Interviewer: The target is a bacterial DUF952 domain-containing protein: MLLDIYKILTIEQWEKAQETGQVKVPLDEKDGFIHLSTATQLAATLSFFFEDCETLILLELKQQEFKETLIFEAPSPKDTRNSPFPHLYAPLNIAQVSKVWEIERGAFLLPKEILLKAEHS

The starting binder is a nanobody, numbered sequentially along its chain: QVQLQESGGGLVQAGGSLRLSCAASGFTDSTDPSGWYRQAPGKEREFVAWIVRGDNTHYADSVKGRFTISRDNAKNTVYLQMNSLKPEDTAVYYCARLGKRGRVWYKYWGQGTQVTVSS

Predicted complex (target, then binder):
Amino acid sequence: MLLDIYKILTIEQWEKAQETGQVKVPLDEKDGFIHLSTATQLAATLSFFFEDCETLILLELKQQEFKETLIFEAPSPKDTRNSPFPHLYAPLNIAQVSKVWEIERGAFLLPKEILLKAEHS
Amino acid sequence: QVQLQESGGGLVQAGGSLRLSCAASGFTDSTDPSGWYRQAPGKEREFVAWIVRGDNTHYADSVKGRFTISRDNAKNTVYLQMNSLKPEDTAVYYCARLGKRGRVWYKYWGQGTQVTVSS
Repeated sequence: MLLDIYKILTIEQWEKAQETGQVKVPLDEKDGFIHLSTATQLAATLSFFFEDCETLILLELKQQEFKETLIFEAPSPKDTRNSPFPHLYAPLNIAQVSKVWEIERGAFLLPKEILLKAEHS
Repeated sequence: QVQLQESGGGLVQAGGSLRLSCAASGFTDSTDPSGWYRQAPGKEREFVAWIVRGDNTHYADSVKGRFTISRDNAKNTVYLQMNSLKPEDTAVYYCARLGKRGRVWYKYWGQGTQVTVSS
């Protein structure tokens, strides 16, 4: 079975996505693809990129919503230590989202459902 | 308790039209992003159309120009106008809605309505 993949947004980004239908994040626009994470990668992503946010939005996506535009890539060709990260080379539509959590960042607490998936990967 | 109920399905000849309705109850925000999916026998459920809070619409390529999604916020109802129907449009059509409950948004699904397009 394919692993579920995740996107972290600020509340403002999620509110905008609900109005426009597309998920827009400045880093993704800069890099030319949408940065996503597996469950096991979420804790590090939260630590590195969202340290100052008290409340965040976590989107769950199913890989079967995407075809050849979803590519798992290493951060660099020489980085063999990290698992590849899912990168989406297409717009991310809100219709492709399967579930959303509003989470508080206080102790890097992830939803129990996602922690269980991370343990089984 | 929330509920989505589809109606308007049926049998129609190719080239004909149908209008599906999805009445929502128990949801507190009639502007929730909402849409339609369909599932033909032996196939995976596929995206058809989506409407968001800003009334922007999104369509699968296979239905663009033939199908139109709209909604009536006062009635908490989403519609799918299906024109120029083809036999390959035959499927069970499900409405879906991304509704917030507590700190979680769930994709809620209706029971489905059968659309059959004869040649």

All structures and outcomes here are computed predictions, with no experiments behind them.

How does H58Y, in the binder's CDR2 loop, fare?

Designer: It is predicted to be tolerated. Histidine hydrogen-bonds to the target's Asn93, whereas tyrosine bonds to the backbone of Thr20 and rests against Gly21. The trade looks even, and the starting design stays.

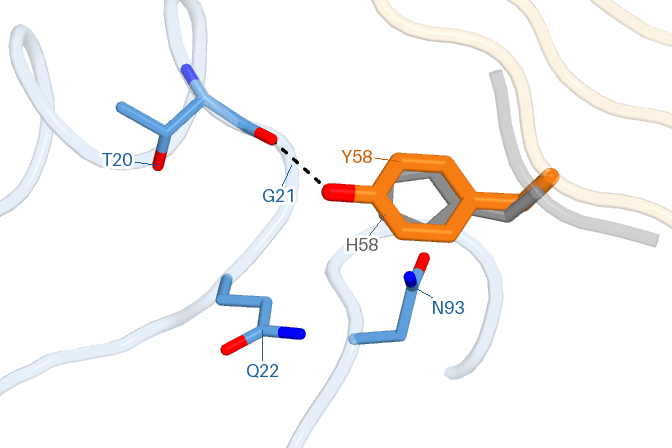
H58Y near target Thr20, Gly21, Gln22 and Asn93, with the old side chain gray, the new one orange and target residues blue. Each close-up shows one of several predicted models, with close polar atoms joined by dashes; the text goes by what most predictions agree on, which may be fewer bonds.

Interviewer: What about W105N, in CDR3?

Designer: Predicted binding is weaker. Tryptophan lies against the target's Trp14, Ile57, Val100 and Glu102, and shares a backbone hydrogen bond with Val100. The candidate cannot be placed reliably, but a small polar amide probably cannot cover that largely hydrophobic patch.

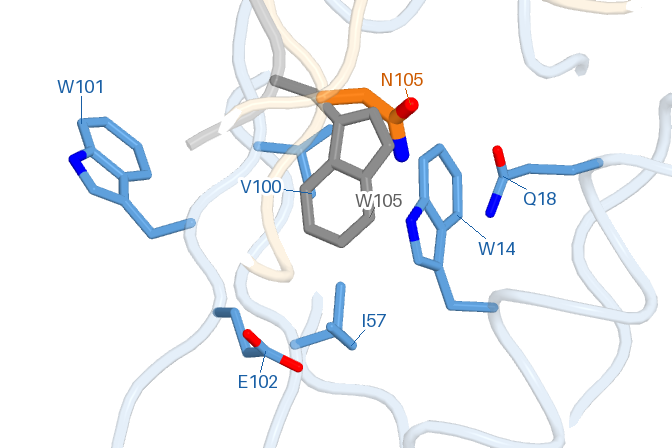
W105N laid onto the earlier design's pose, near target Trp14, Ile57 and Val100.

Interviewer: And G54D+Y106F, across CDR2 and CDR3?

Designer: The pair comes out behind in the prediction. The binder's Gly54 makes a backbone hydrogen bond with target Glu19, and its Tyr106 leans on target Lys99. The new arrangement is uncertain. Aspartate might repel Glu19 or strain the loop, but I cannot separate that from losing the tyrosine hydroxyl.

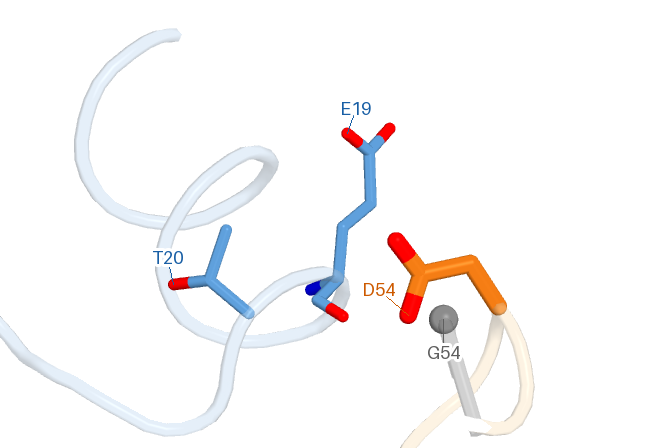
G54D beside target Glu19 and Thr20.

Interviewer: What happens with L98F+K107R, both in CDR3?

Designer: Together they are predicted to weaken binding. The leucine contacts target Trp14, while the lysine hydrogen-bonds to the target backbone at Ala95 and Val97. Both replacements keep the general chemistry but add bulk, so crowding is plausible, though there is no dependable structure to show it.

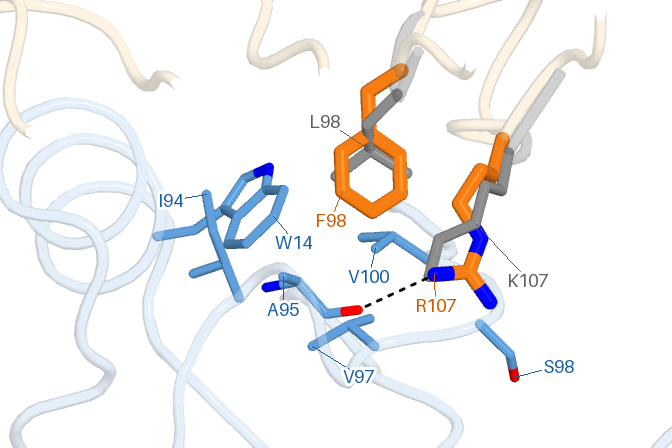
L98F+K107R with target Trp14, Ala95 and Val97.

Interviewer: How about W105Q+Y106W in the same loop?

Designer: This is predicted to be damaging, and the binder's placement is unclear. Glutamine removes the ring that covers target Trp14 and Ile57, while tryptophan replaces the tyrosine against target Lys99. An indole one position along apparently does not compensate, although either mutation could contribute.

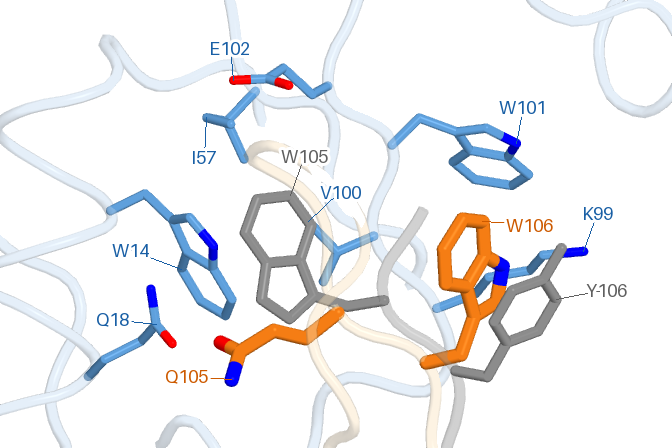
W105Q+Y106W laid onto the earlier design's pose, near target Trp14, Ile57, Lys99 and Val100.

Interviewer: And W105L alone?

Designer: It comes out behind in the prediction, with its contacts unresolved. Leucine is hydrophobic but smaller and branched, which suggests that the target patch around Trp14, Ile57 and Val100 needs tryptophan's broad, flat face.

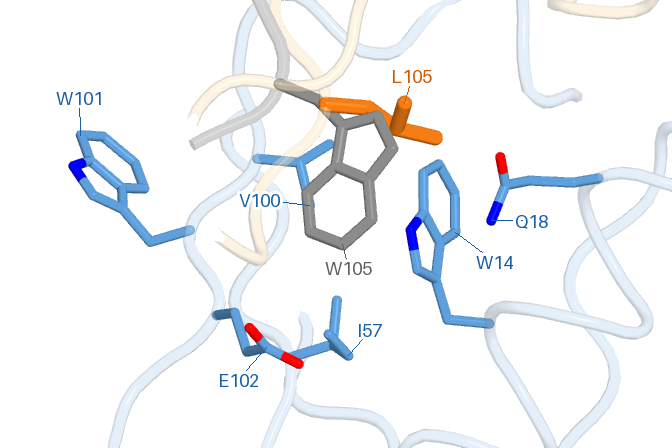
W105L overlaid on the earlier design's pose, with target Trp14, Ile57 and Val100.

Interviewer: What does K100R do in CDR3?

Designer: It is predicted to strengthen binding. Lysine and arginine both form a salt bridge with target Glu102, so the contacts alone do not explain the gain. Arginine's flat guanidinium group may meet the carboxylate with better geometry. This candidate becomes the best design so far.

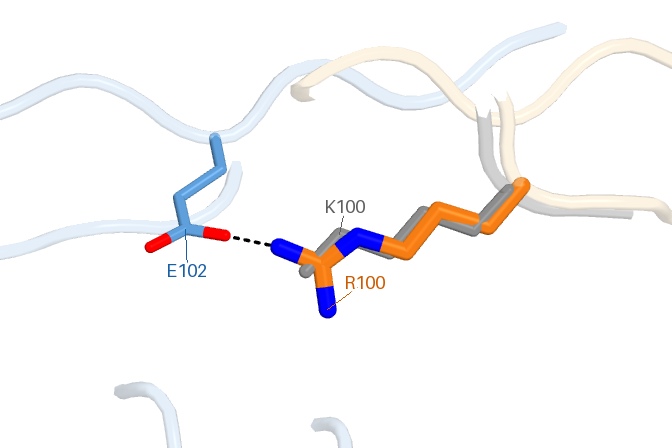
K100R beside target Glu102.

Interviewer: From there, what about R100Y?

Designer: Predicted binding is much weaker. No trustworthy arrangement emerges, but neutral tyrosine cannot keep the salt bridge to target Glu102. I infer that positive charge matters here, and the arginine stays.

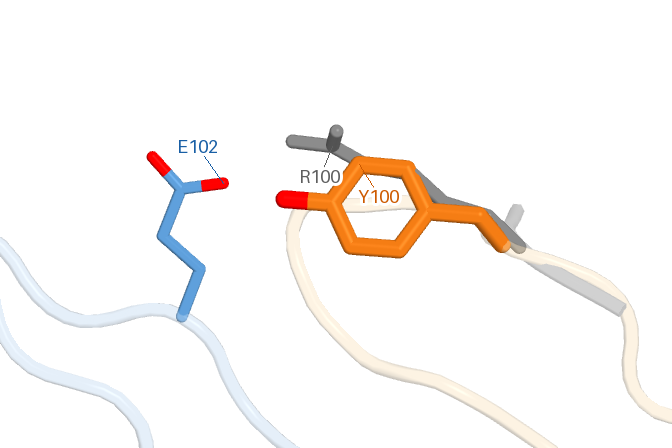
R100Y laid onto the earlier design's pose, beside target Glu102.

Interviewer: And R100K+R101L?

Designer: That candidate falls far behind in the prediction and cannot be positioned with confidence. Returning to lysine presumably gives up the earlier gain at target Glu102. The binder's Arg101 has no consistent target contact, so any further cost of replacing it might involve loop shape or overall charge.

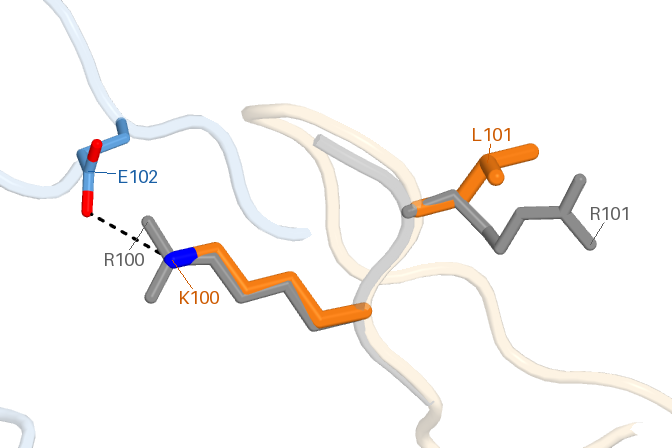
R100K+R101L with target Glu102.

Interviewer: How does L98I, near the base of CDR3, compare?

Designer: It is predicted to be highly damaging. Leucine sits against target Trp14, and where isoleucine would sit is uncertain. The two are the same size, but isoleucine branches closer to the backbone, so this position seems sensitive to shape.

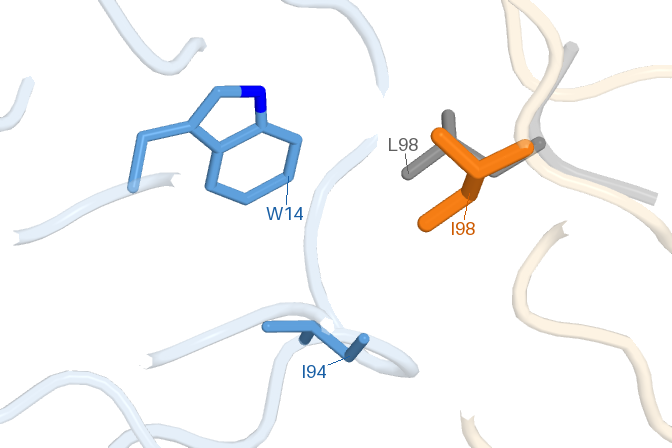
L98I near target Trp14 and Ile94.

Interviewer: What about W105S?

Designer: It is predicted to weaken binding. The placement is again unreliable, but serine offers almost nothing to replace the ring's contact with target Trp14, Ile57, Val100 and Glu102. Lost surface coverage would account for serine, asparagine, glutamine and leucine alike.

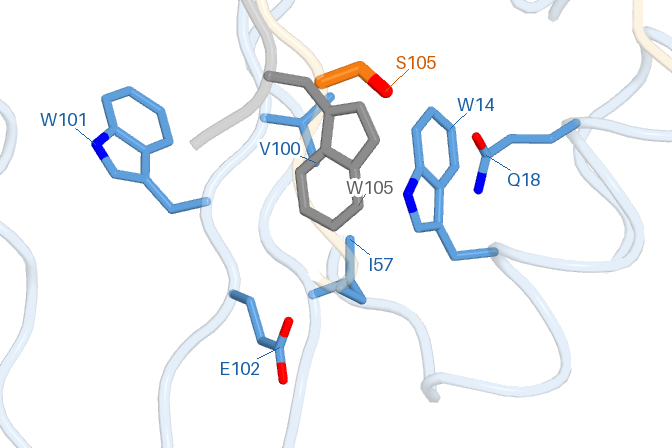
W105S overlaid on the earlier design's pose, near target Trp14, Ile57, Val100 and Glu102.

Interviewer: What comes of V52S+Y106R, in CDR2 and CDR3?

Designer: Predicted binding is much stronger. Valine touches target Glu19, Thr20, Gly21 and Ile94. Serine keeps the Thr20 contact and hydrogen-bonds to the Glu19 backbone, and the binder's Asn56 now meets Thr20 too.

Arginine trades tyrosine's packing against target Lys99 for a positive charge near that lysine, which looks unfavorable. Serine is therefore the likelier source of the gain, but neither mutation is isolated. Both enter the best design so far.

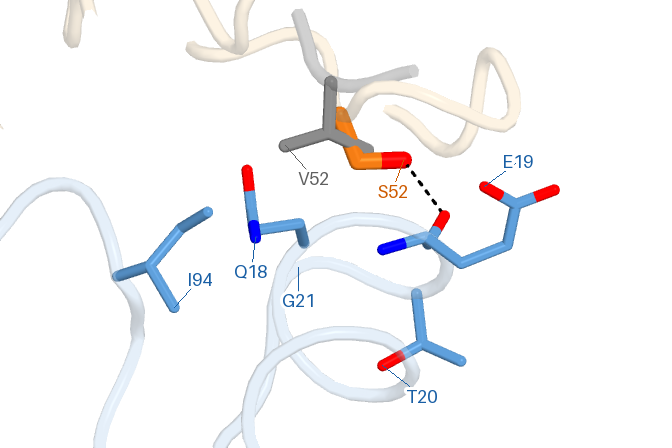
V52S among target Glu19, Thr20, Gly21 and Ile94.

Interviewer: And then S52N?

Designer: The prediction is about level. Asparagine loses serine's bond to target Glu19 and lies against Thr20 and Gly21. Meanwhile the binder's Arg53 and Gly54 pick up packing and a backbone hydrogen bond, respectively, with Glu19, and its Trp50 loses contact with target Ile94. These shifts seem to cancel, and serine stays.

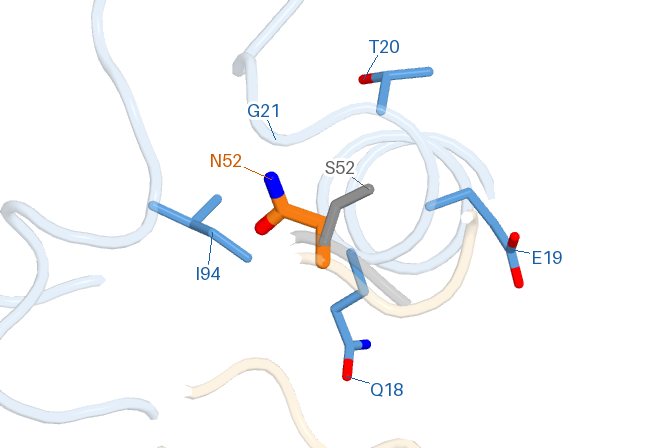
S52N near target Glu19, Thr20, Gly21 and Ile94.

Interviewer: How does N56V+R106T, again spanning CDR2 and CDR3, turn out?

Designer: It is predicted to be advantageous, and both mutations carry forward. Valine keeps asparagine's contact with target Thr20 but loses its hydrogen bond to the Glu19 backbone. Threonine only grazes target Lys99, yet it removes a like charge, which may relieve repulsion. The binder's Arg53 also gains contact with Glu19, while its Pro33 leaves target Gln18. This comparison alone cannot divide the credit.

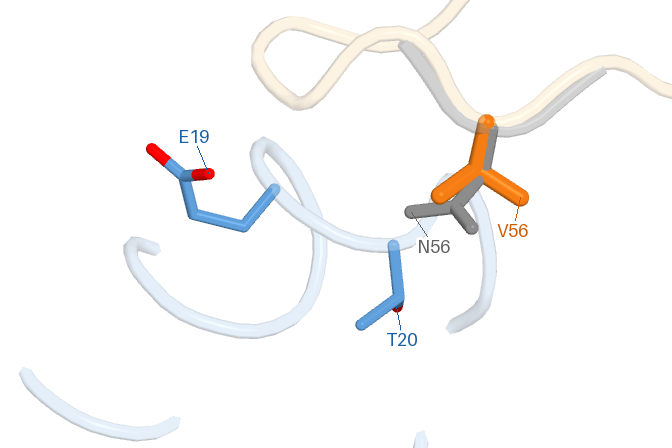
N56V beside target Glu19 and Thr20.

Interviewer: What about S52F+R53S, both in CDR2?

Designer: The pair comes out far behind in the prediction. Phenylalanine spreads over target Thr20, Gly21, Asn93 and Ile94 but lacks the hydrogen bond to Glu19. Serine at 53 still hydrogen-bonds to target Gln18, without arginine's packing against Gln18 and Glu19.

The binder's Val104 gains contact with target Trp101, but its Trp50 loses target Ile94 and its His58 loses target Thr20 and Gln22. The bulky ring may displace its neighbors, though shortening residue 53 could matter as much.

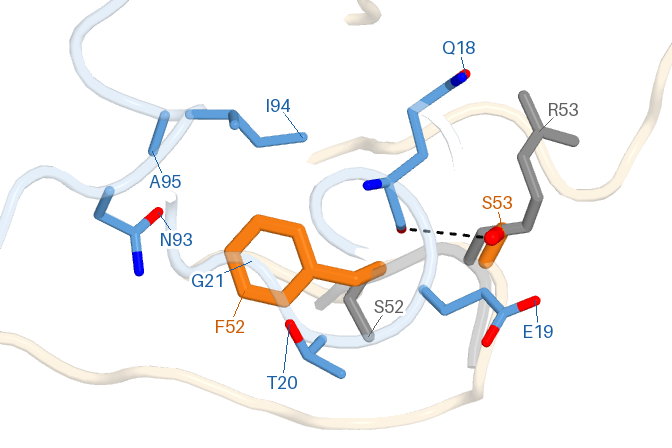
S52F+R53S with target Gln18, Glu19, Thr20, Asn93 and Ile94.

Interviewer: And R53N+V104W, in CDR2 and CDR3?

Designer: They are predicted to weaken binding greatly. Asparagine keeps the backbone bond and packing with target Gln18 but loses the other hydrogen bond to it, and swaps packing against Glu19 for a bond to its backbone. Tryptophan lies against target Trp101, whereas valine meets Lys99. The binder's Arg103 and Trp105 both lose their packing against target Glu102, suggesting that CDR3 shifts. Either mutation could be responsible.

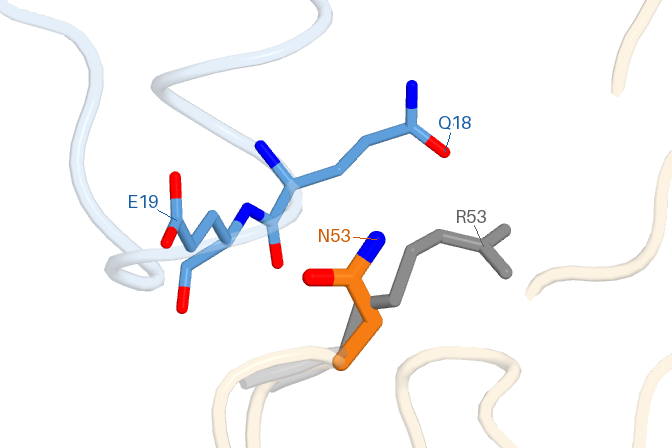
R53N beside target Gln18 and Glu19.

Interviewer: How does V56I+R103K, in those same loops, fare?

Designer: It is predicted to be tolerated, and the best design so far is unchanged. Isoleucine touches target Thr20 as valine does. Lysine keeps arginine's backbone bond and packing with target Glu102 but drops the salt bridge to Glu104, so that bridge may be dispensable.

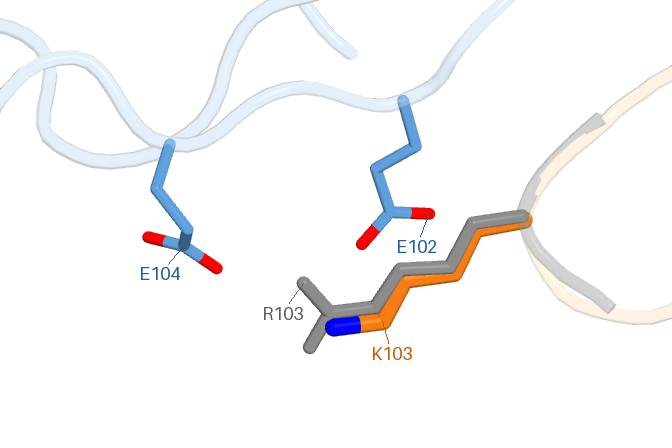
R103K with target Glu102 and Glu104.

Interviewer: What does V56N do by itself?

Designer: Predicted binding is about the same, so valine stays. Asparagine keeps the contact with target Thr20 and restores the hydrogen bond to the Glu19 backbone. Because this undoes half of N56V+R106T at no clear cost, that pair's gain probably comes from R106T.

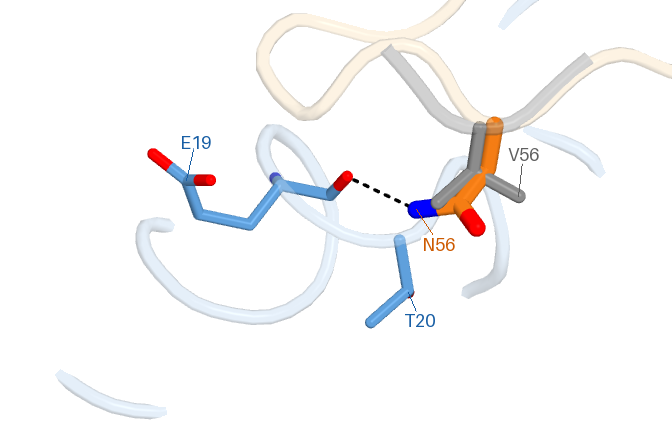
V56N near target Glu19 and Thr20.

Interviewer: And H58E+K107L, in CDR2 and CDR3?

Designer: This candidate comes out behind in the prediction. Histidine hydrogen-bonds to target Asn93 and the Thr20 backbone and touches Gln22, while glutamate only brushes Asn93. Leucine's side chain cannot make lysine's bonds to the target backbone at Ala95 and Val97, and scarcely reaches Val97 and Ser98. The binder's Pro33 regains target Gln18, but its Ser52 loses target Thr20. Lost hydrogen bonds at either mutated position could explain the result.

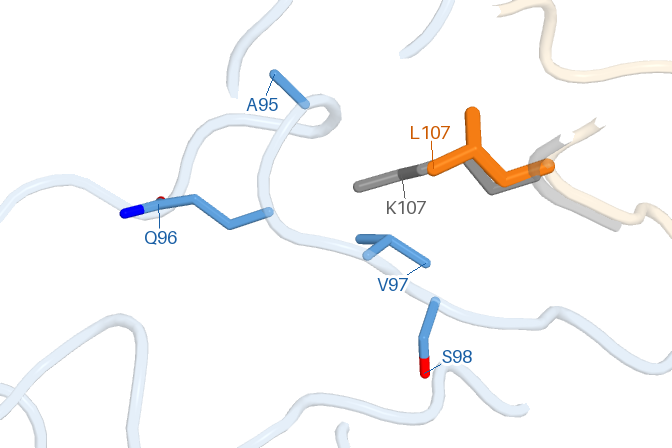
K107L beside target Ala95, Gln96, Val97 and Ser98.

Interviewer: Which design ranks best overall?

Designer: The one carrying V52S+N56V+K100R+Y106T relative to the start. Its predicted binding is much stronger, and its interface is modelled with confidence. Its sequence is: QVQLQESGGGLVQAGGSLRLSCAASGFTDSTDPSGWYRQAPGKEREFVAWISRGDVTHYADSVKGRFTISRDNAKNTVYLQMNSLKPEDTAVYYCARLGRRGRVWTKYWGQGTQVTVSS

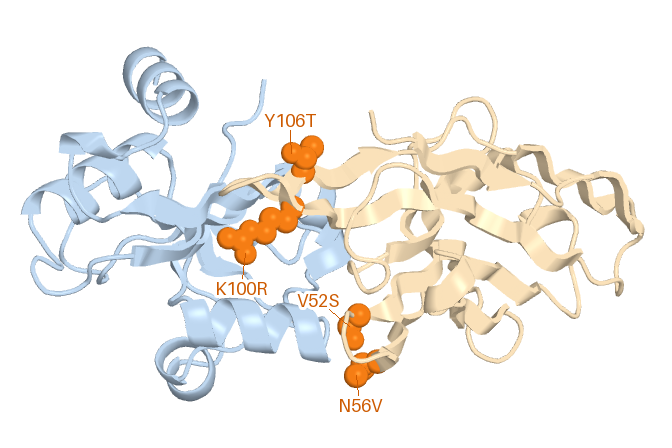
The whole final complex, with the target pale blue, the binder pale orange and side chains that differ from the start as orange spheres.

Interviewer: So what does this target want from a binder?

Designer: In CDR3, the predictions favor tryptophan at 105 over target Trp14, Ile57 and Val100, leucine at 98 against Trp14, and a positive residue at 100, preferably arginine, facing Glu102. The backbones of binder residues 103 and 105 pair with that target strand, and lysine at 107 bonds to the target backbone nearby. At 106, beside target Lys99, neutral threonine appears preferable to arginine.

In CDR2, they favor a small polar residue at 52, with Arg53, Gly54 and histidine or tyrosine at 58 along the target's Gln18 to Gln22 stretch. Position 56 accepts valine, isoleucine or asparagine. The binder's Pro33, Tyr37, Phe47 and Trp50 meet target Ile94 and Ala95, and its Glu44 pairs with target Lys67, but no candidate varies them.

The predictions argue against shrinking residue 105, changing the branching at 98 or removing the charge at 100. Less certainly, because the evidence comes from paired mutations, they disfavor large rings at 52, 98 or 104, acids at 54 or 58, and replacing the binder's Arg53, Arg101 or Lys107.